# Editing a minibinder against PTS sugar transporter subunit IIA

The target is PTS sugar transporter subunit IIA.

Target sequence: MKFEIKNLINENSIFLNVQGQSHDEVLENICIMLEKNNFIENAQKFFNALIYRENIMSTALNDQIAVPHGISSTVLKPFVALVRLENEIDWNAKDNKPVKLLFVIGTSKTDRDHQIDILQMISLLSLDEQLIEFFLKTNDTEKIKNMIDEKDLYIY

Starting binder: MSPEERRRAENRRLARRILAVMEFFRVHFRVESARIRAAIGGEAAERAVARLRRDTEEILELFRGQLKLVSQ

This is the structural model for those sequences.
């Protein structure tokens, strides 16, 4: 099945300059923003799902990128949030670099099987170093969305 | 740094990224298979876990291919 990132990331799931001084604070703030934008019904419930996964092993992918993800009944439909942090935050990455760019992934329990497809897509996207640099430097959510649409990103 | 040295440094960095991605999917399989067994149980759980294993193995093979390209 073909799965396209342009259908999962929209301007209202692109958050730039997200505040927080620690791993947990950042994730709490993101969940509040996701609730406000109607991606989830309950910020605390989704935060608990993210932390459960993070506590098993860090979701950092090296080079300042992490993919926090959770399965929760509070997720209204599968989503990806592209998040750039105001501060670099320790994420216990194996390369010992702090994280600045997050792809936060949510799936419902009924859509659990789609999580691996979304993770595969984001992981392939993370290999495009020029695109990642663009996400790290660009201050315009519309330009980020247009770039995602233009890249015509596919998964296998 | 010479162009050749820069390219080799970039390839090593990308190889480390690919290895991190592969380990990430190994952990994902362990986490999700445990959740499936807890939520469903029985033969239905084992069929779902088998499907997840096949999907995970295909993804790992994809990234092993990416690793070979960067290493050559």
């Amino acid at each position: 099945m073909k799965f396209e990132i342009k259908n999962l990331i929209n301007e209202n799931s692109i958050f730039l300059n997200v505040q927080g001084q620690s791993h947990d604070e950042v994730l709490e703030n993101i969940c509040i923003m996701l609730e406000k934008n109607n991606f989830i019904e309950n910020a605390q419930k989704f935060f608990n799902a993210l932390i459960y996964r993070e506590n098993i092993m860090s979701t950092a992918l090296n080079d300042q990128i992490a993919v926090p993800h959770g399965i929760s009944s509070t997720v209204l439909k599968p989503f990806v949030a592209l998040v750039r942090l105001e501060n670099e935050i320790d994420w216990n990455a194996k390369d010992n670099k702090p994280v600045k760019l997050l792809f936060v992934i949510g799936t419902s329990k009924t859509d659990r099987d789609h999580q691996i497809d979304i993770l595969q897509m984001i992981s392939l996207l993370s290999l495009d170093e020029q695109l990642i640099e663009f996400f790290l430097k660009t201050n315009d959510t519309e330009k980020i969305k247009n770039m995602i649409d233009e890249k015509d990103l596919y998964i296998y | 740094m010479s162009p050749e040295e820069r390219r080799r440094a970039e390839n090593r960095r990308l190889a480390r990224r690919i290895l991190a991605v592969m380990e990430f999917f190994r952990v994902h399989f362990r986490v999700e298979s445990a959740r499936i067994r807890a939520a469903i149980g029985g033969e239905a759980a084992e069929r779902a876990v088998a499907r997840l294993r096949r999907d995970t193995e295909e993804i790992l093979e994809l990234f092993r291919g990416q690793l070979k390209l960067v290493s050559q």

All structures, gains, losses and neutral effects described here are computed, not measured.

## Glutamate 10 to arginine, isoleucine 59 to valine

In the starting binder, Glu10 on the first helix has no lasting target contact, while Ile59 on the second rests against target Ile116 and Gln120. Do these edits strengthen the binder's predicted hold?

Result: Yes, predicted binding strengthens, and this variant becomes the incumbent, the design on which further edits are made. Arg10 grazes target Glu129, and Val59 keeps both of isoleucine's partners. Removing a negative charge near Glu129 may help, as may a more compact side chain at 59, but the effects cannot be separated.

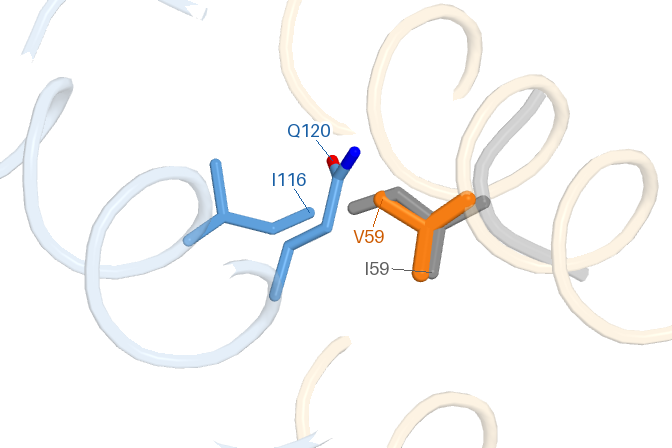
Isoleucine 59 to valine beside target Ile116 and Gln120, with the old side chain gray, the new one orange and target residues blue. Each close-up shows one of several predicted models, with close polar atoms joined by dashes; some don't hold up in repeat predictions, and the text doesn't count them.

## Valine 21 to leucine

Binder Val21, on the first helix, touches target Leu61 and Ser123. Would leucine here likely compromise the hold?

Result: Unlikely; the hold is predicted to tighten, and the edit is carried forward. Leu21 keeps both contacts and reaches target Leu127, while binder Phe25 regains a contact with target Ser123. Leucine suits a helix better than valine does, which may matter more than its extra reach.

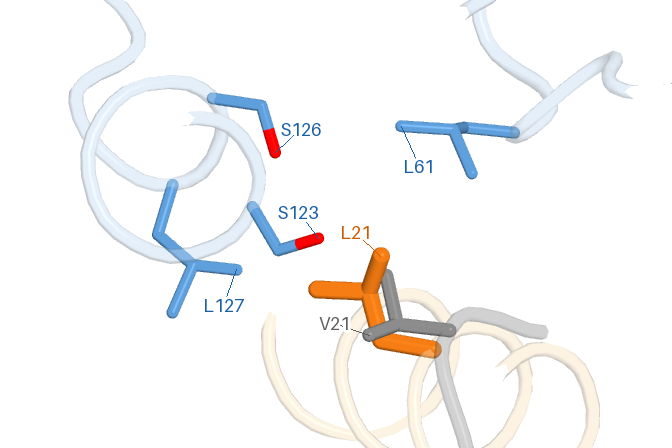
Valine 21 to leucine, with target Leu61, Ser123, Ser126 and Leu127.

## Phenylalanine 25 to aspartate, leucine 62 to methionine

Binder Phe25, on the first helix, lies against target Ile116, Leu119, Gln120 and Ser123. On the second, Leu62 meets target Leu124. Is this variant expected to keep, gain or lose binding?

Result: It is expected to lose a great deal, and the incumbent stays. The binder cannot be placed reliably, so its new contacts are unknown. Putting a charge on a largely nonpolar patch is the likelier culprit, though methionine may contribute.

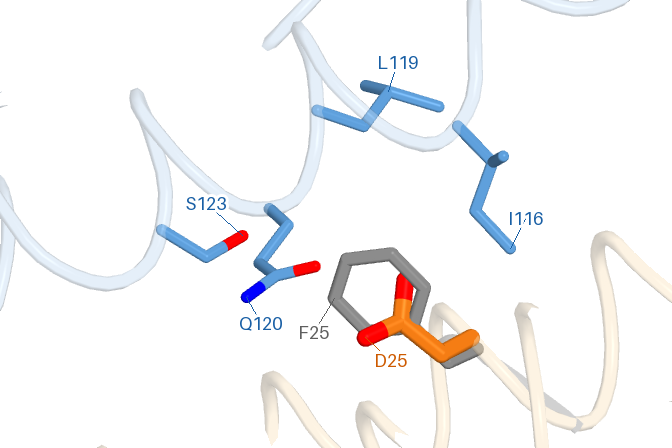
Phenylalanine 25 to aspartate, laid onto the earlier design's pose, with target Ile116, Leu119, Gln120 and Ser123.

## Phenylalanine 24 to methionine, glutamate 58 to arginine

Binder Phe24 contacts target Thr59, Leu61, Val67, His69 and Leu119, while binder Glu58, on the second helix, has no consistent partner. Is the variant predicted to be a stronger binder than the incumbent, or a weaker one?

Result: A stronger binder in the model, and the new incumbent. Met24 retains target Val67, His69 and Leu119. Arg58 forms a salt bridge with target Asp117 and a hydrogen bond to Gln120. These polar links plausibly help, although flexible methionine may also fit better than a rigid ring.

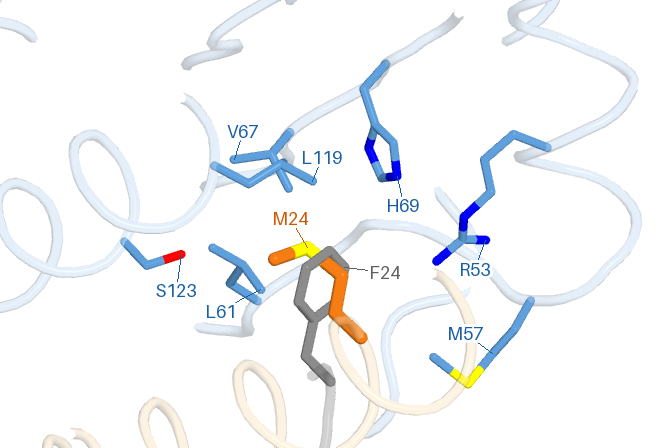
Phenylalanine 24 to methionine, with target residues including Leu61, Val67, His69 and Leu119.

## Glutamate 32 to aspartate, isoleucine 36 to phenylalanine

Late in the binder's first helix, Glu32 leans on target Ile71 and Ile36 brushes target Arg112. How do these edits rate for binding?

Result: Harmful, by prediction, so both are dropped. Phe36 settles against target Arg112, but the shorter Asp32 only skims Ile71 and Arg112. The looser fit at 32 may outweigh anything the ring adds.

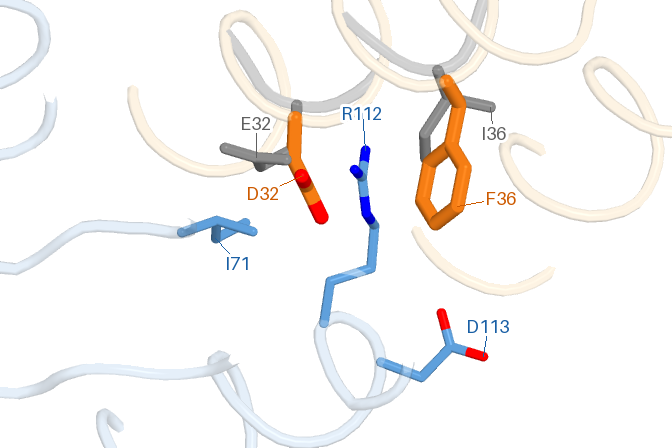
Glutamate 32 to aspartate and isoleucine 36 to phenylalanine, with target Ile71, Arg112 and Asp113.

## Threonine 56 to methionine, valine 59 to threonine

Binder Thr56 lightly touches target Ile116, and binder Val59 sits against Ile116 and Gln120. Do these edits strengthen the modelled hold?

Result: No, predicted binding gets weaker, and the incumbent stands. Met56 remains marginal. Thr59 trades nonpolar contact for a hydrogen bond to target Gln120, while binder Arg58 loses its links to Asp117 and Gln120. A hydroxyl is probably a poor substitute for a methyl beside target Ile116.

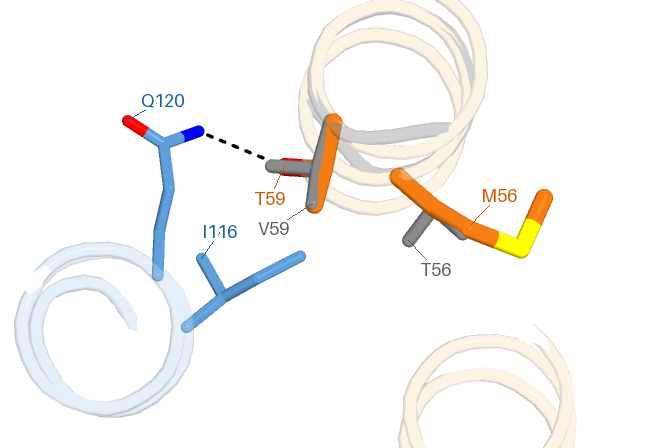
Valine 59 to threonine and threonine 56 to methionine, with target Ile116 and Gln120.

## Leucine 14 to asparagine, valine 59 to leucine

Binder Leu14, on the first helix, meets target Leu127 and Glu129, and binder Val59 meets target Ile116 and Gln120. Would these edits likely compromise the hold?

Result: Yes, the predicted loss is large, and neither is kept. Asn14 hardly reaches target Leu127. Leu59 keeps valine's partners, but binder Arg58 loses its salt bridge and hydrogen bond. Reduced nonpolar cover at 14 and crowding at 59 could both contribute.

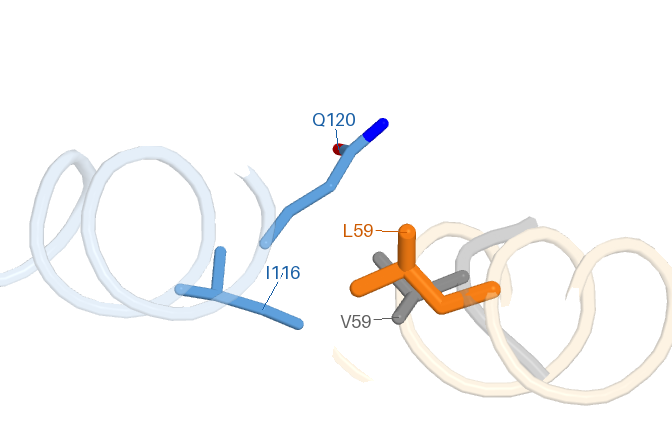
Valine 59 to leucine, with target Ile116 and Gln120.

## Phenylalanine 25 to methionine, aspartate 55 to phenylalanine

Binder Phe25 covers target Ile116, Leu119, Gln120 and Ser123, and binder Asp55 touches Ile116 from the second helix. Should this variant keep, gain or lose binding?

Result: It is predicted to lose heavily and is set aside. No dependable bound arrangement emerges. Methionine may be unable to replace the broad aromatic face, or a ring at 55 may crowd the interface.

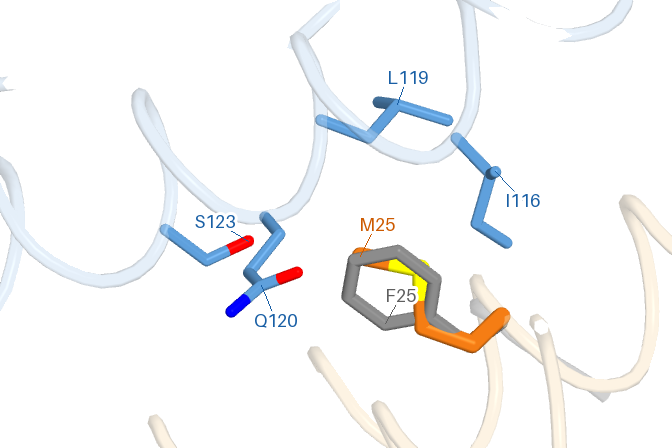
Phenylalanine 25 to methionine, with target Ile116, Leu119, Gln120 and Ser123.

## Leucine 21 to alanine, arginine 35 to alanine

Binder Leu21 contacts target Leu61 and Ser123, while binder Arg35 hydrogen-bonds to the backbone of target Ile71. Which better describes the variant, stronger than the incumbent or weaker?

Result: Neither; it is predicted to bind about equally, and the incumbent remains. Ala21 only grazes leucine's partners, and Ala35 brushes target Arg112. Binder Arg16 gains a backbone hydrogen bond with target Asn62, while binder Phe63 leaves target Leu127. Neither long side chain appears essential, perhaps because alanine also supports the helix.

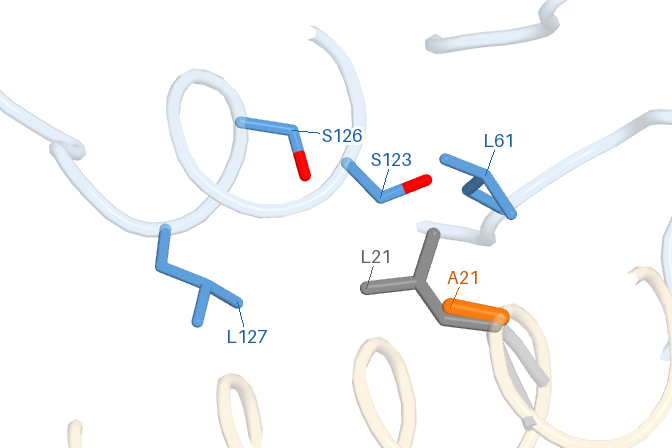
Leucine 21 to alanine, with target Leu61, Ser123, Ser126 and Leu127.

## Alanine 20 to valine

Binder Ala20 rests against Leu61 in a target loop. How does valine rate as its replacement?

Result: Neutral, by prediction, and it is not adopted. Val20 keeps the same partner. Binder Arg17 moves against target Asp63 but loses its contact with Ile65 and its bonds to the backbone of Asn62 and Asp63. The added bulk seems to rearrange contacts without improving them.

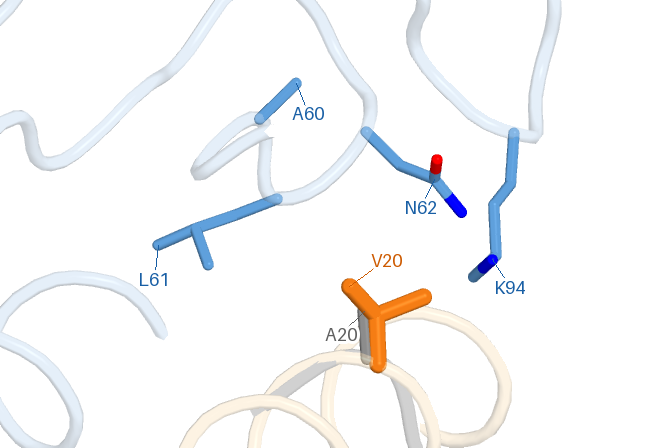
Alanine 20 to valine, with target Ala60, Leu61, Asn62 and Lys94.

## Arginine 35 to alanine, aspartate 55 to lysine

Binder Arg35 bonds to the backbone of target Ile71, and binder Asp55 touches target Ile116. Do these edits strengthen the predicted hold?

Result: No, computed binding stays roughly where it was, and the incumbent is unchanged. Ala35 gives up the bond. Lys55 keeps target Ile116, bonds to the backbone of Asp113 and forms a salt bridge with Asp117. Binder Arg58, however, loses Asp117 and Gln120, so one positive side chain may simply displace the other.

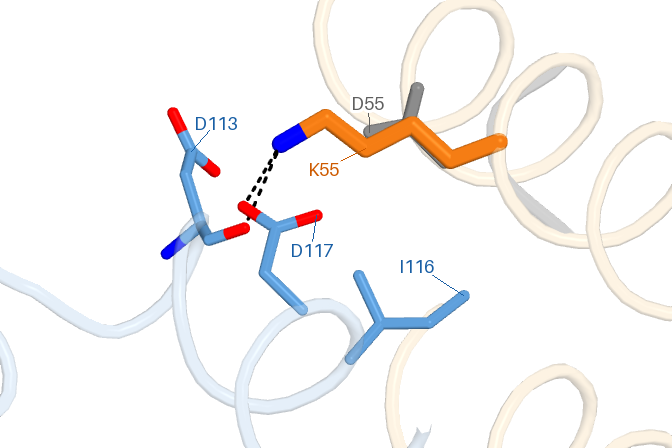
Aspartate 55 to lysine, with target Asp113, Ile116 and Asp117.

## Leucine 21 to glutamine, glutamate 23 to threonine

Binder Leu21 lies against target Leu61 and Ser123, and binder Glu23 against target Met57. Would these edits likely compromise the hold?

Result: Unlikely; the modelled hold stays about the same, and the incumbent is retained. Both new residues keep the old partners, and Gln21 adds hydrogen bonds to target Ser126 and the backbone of Ser123. Those bonds may only repay the cost of taking an amide out of water.

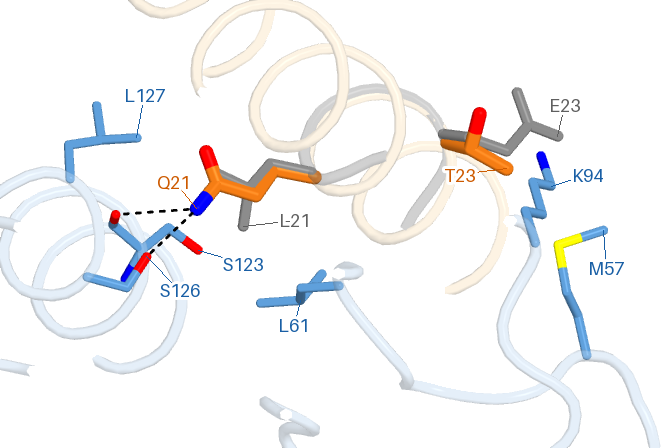
Leucine 21 to glutamine and glutamate 23 to threonine, with target residues including Met57, Leu61, Ser123 and Ser126.

## Phenylalanine 25 to lysine, arginine 35 to leucine

Binder Phe25 spans target Ile116, Leu119, Gln120 and Ser123, while binder Arg35 bonds to the backbone of target Ile71. Is binding expected to be kept, gained or lost?

Result: A large loss is expected, and the variant is discarded. It has no trustworthy placement on the target. Since other variants tolerate losing Arg35, suspicion falls on a charged lysine replacing the ring, though that edit is not tested alone.

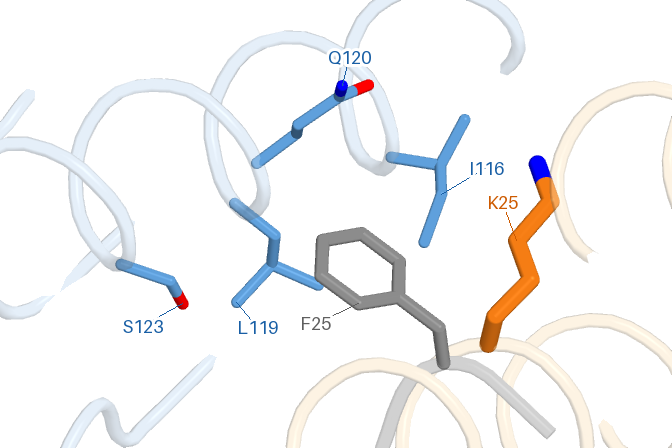
Phenylalanine 25 to lysine, with target Ile116, Leu119, Gln120 and Ser123.

## Leucine 14 to alanine, isoleucine 36 to valine

Binder Leu14 touches target Leu127 and Glu129, and binder Ile36 skims target Arg112. Is this variant a stronger binder than the incumbent, or a weaker one?

Result: Neither; predicted binding is comparable, so the incumbent stays. Ala14 has no lasting target contact, Val36 remains marginal, and binder Glu23 gains a salt bridge with target Lys94. Leu14 looks dispensable, suggesting that its lost contacts alone do not explain the earlier drop with Asn14 and Leu59.

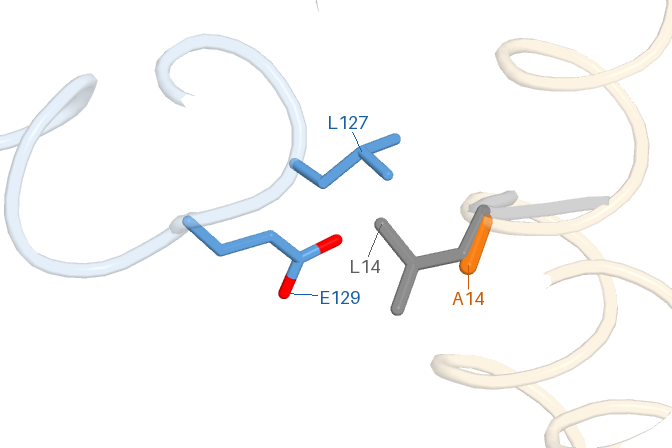
Leucine 14 to alanine, with target Leu127 and Glu129.

## Arginine 35 to lysine, isoleucine 36 to valine

Binder Arg35 bonds to the backbone of target Ile71, while binder Ile36 just reaches target Arg112. How does this pair rate for binding?

Result: Neutral in the model, and neither edit is carried forward. Lys35 loses the bond and sits near the like charge of target Arg112, which Val36 still grazes. This edge of the interface may be exposed enough for water to soften the repulsion.

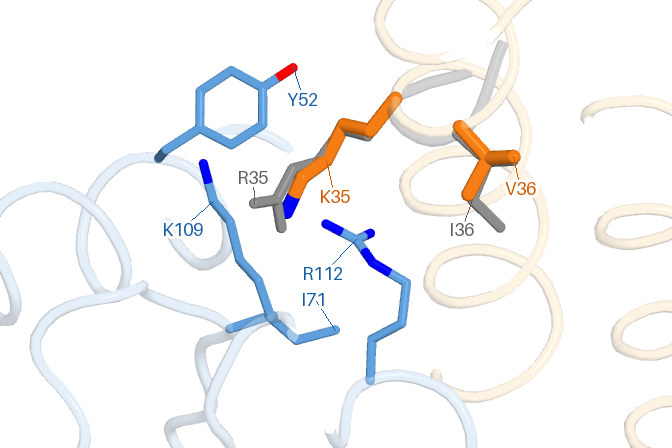
Arginine 35 to lysine and isoleucine 36 to valine, with target Tyr52, Ile71, Lys109 and Arg112.

## Leucine 21 to serine, phenylalanine 63 to valine

Binder Leu21 meets target Leu61 and Ser123. On the binder's second helix, Phe63 covers target Ser123, Leu124 and Leu127. Do these edits strengthen the predicted hold?

Result: No, predicted binding gets much weaker, and the incumbent stands. The binder sits differently, with Ser21 bonding to target Gln120 and Val63 lacking a consistent partner. Because position 21 tolerates alanine, losing the ring is the likelier cause, though serine may share responsibility.

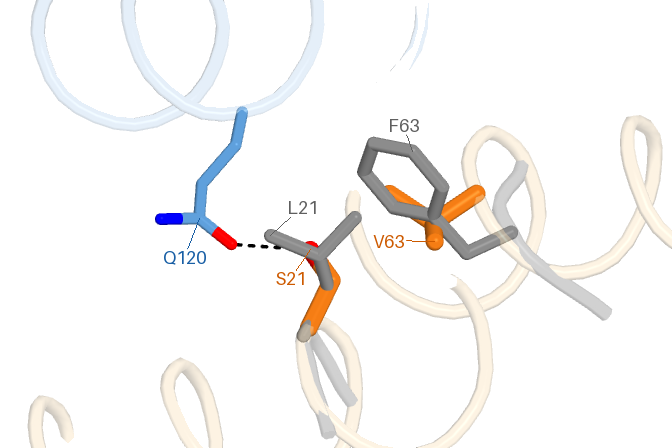
Leucine 21 to serine and phenylalanine 63 to valine, with the old binder laid onto the new pose beside target Gln120.

## Leucine 21 to arginine, arginine 35 to glycine

Binder Leu21 contacts target Leu61 and Ser123, and binder Arg35 bonds to the backbone of target Ile71. Would these edits likely compromise the hold?

Result: Yes, the computed hold weakens, and both are dropped. Arg21 hydrogen-bonds to target Leu61, Ser123 and Ser126 and reaches Leu127, but binder Leu14 loses its contacts and binder Arg17 loses its bond to Leu61. Gly35 scarcely meets target Arg112. Arginine may displace its neighbours, and glycine may loosen the helix.

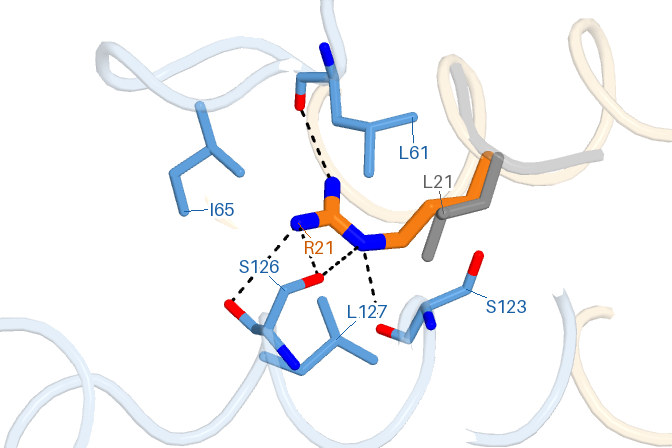
Leucine 21 to arginine, with target Leu61, Ile65, Ser123, Ser126 and Leu127.

## Histidine 28 to isoleucine

Binder His28, on the first helix, rests against target Ile116 and Leu119. Is the isoleucine variant expected to keep, gain or lose binding?

Result: It is expected to lose binding, so histidine stays. Ile28 only brushes target His69, Gln115 and Leu119, and binder Arg17, Val27 and Arg35 also lose contacts, though Arg35 picks up target Tyr52. A flat ring apparently fits here better than a branched, more hydrophobic side chain.

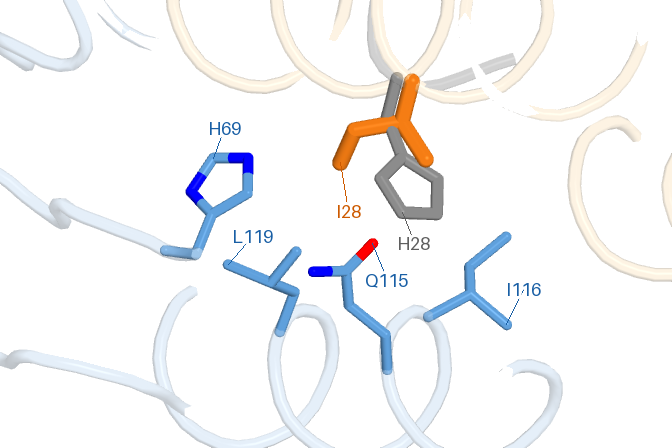
Histidine 28 to isoleucine, with target His69, Gln115, Ile116 and Leu119.

## The edits carried forward

The best design combines glutamate 10 to arginine, valine 21 to leucine, phenylalanine 24 to methionine, glutamate 58 to arginine and isoleucine 59 to valine. It is predicted to bind far better than the starting binder, with a confidently modelled interface.

Final binder: MSPEERRRARNRRLARRILALMEMFRVHFRVESARIRAAIGGEAAERAVARLRRDTERVLELFRGQLKLVSQ

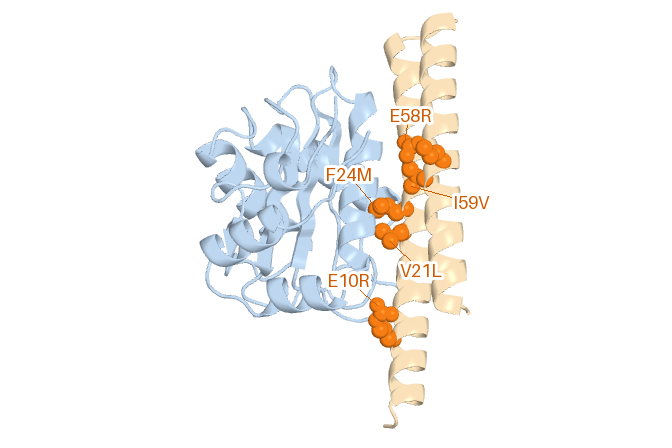
The whole final complex, with the target pale blue, the binder pale orange and side chains that differ from the start as orange spheres.

## What does this target want from a binder?

The predictions favor nonpolar cover along the target helix from Ile116 to Leu127. Binder Phe25 and Phe63 appear central, since every variant replacing either fares much worse, although each carries a second edit. Single edits support histidine over isoleucine at 28 and leucine over valine at 21. Paired edits favor compact, nonpolar valine at 59 and accommodate methionine at 24.

Around this core, the favored design sets positive side chains against target acids: binder Arg58 with Asp117, Arg17 with Asp63, Arg51 with Asp113 and Arg13 with Glu129. The last three are never edited, so their value is inferred from structure alone. Binder positions 14, 20, 21, 23, 35, 36 and 55 each accept some substitution with little predicted change.

The predictions argue against removing the central rings, especially for a charge at 25, and against a polar or larger residue at 59. They also give little reason to add hydrogen bonds or salt bridges that displace a neighbour's existing contacts.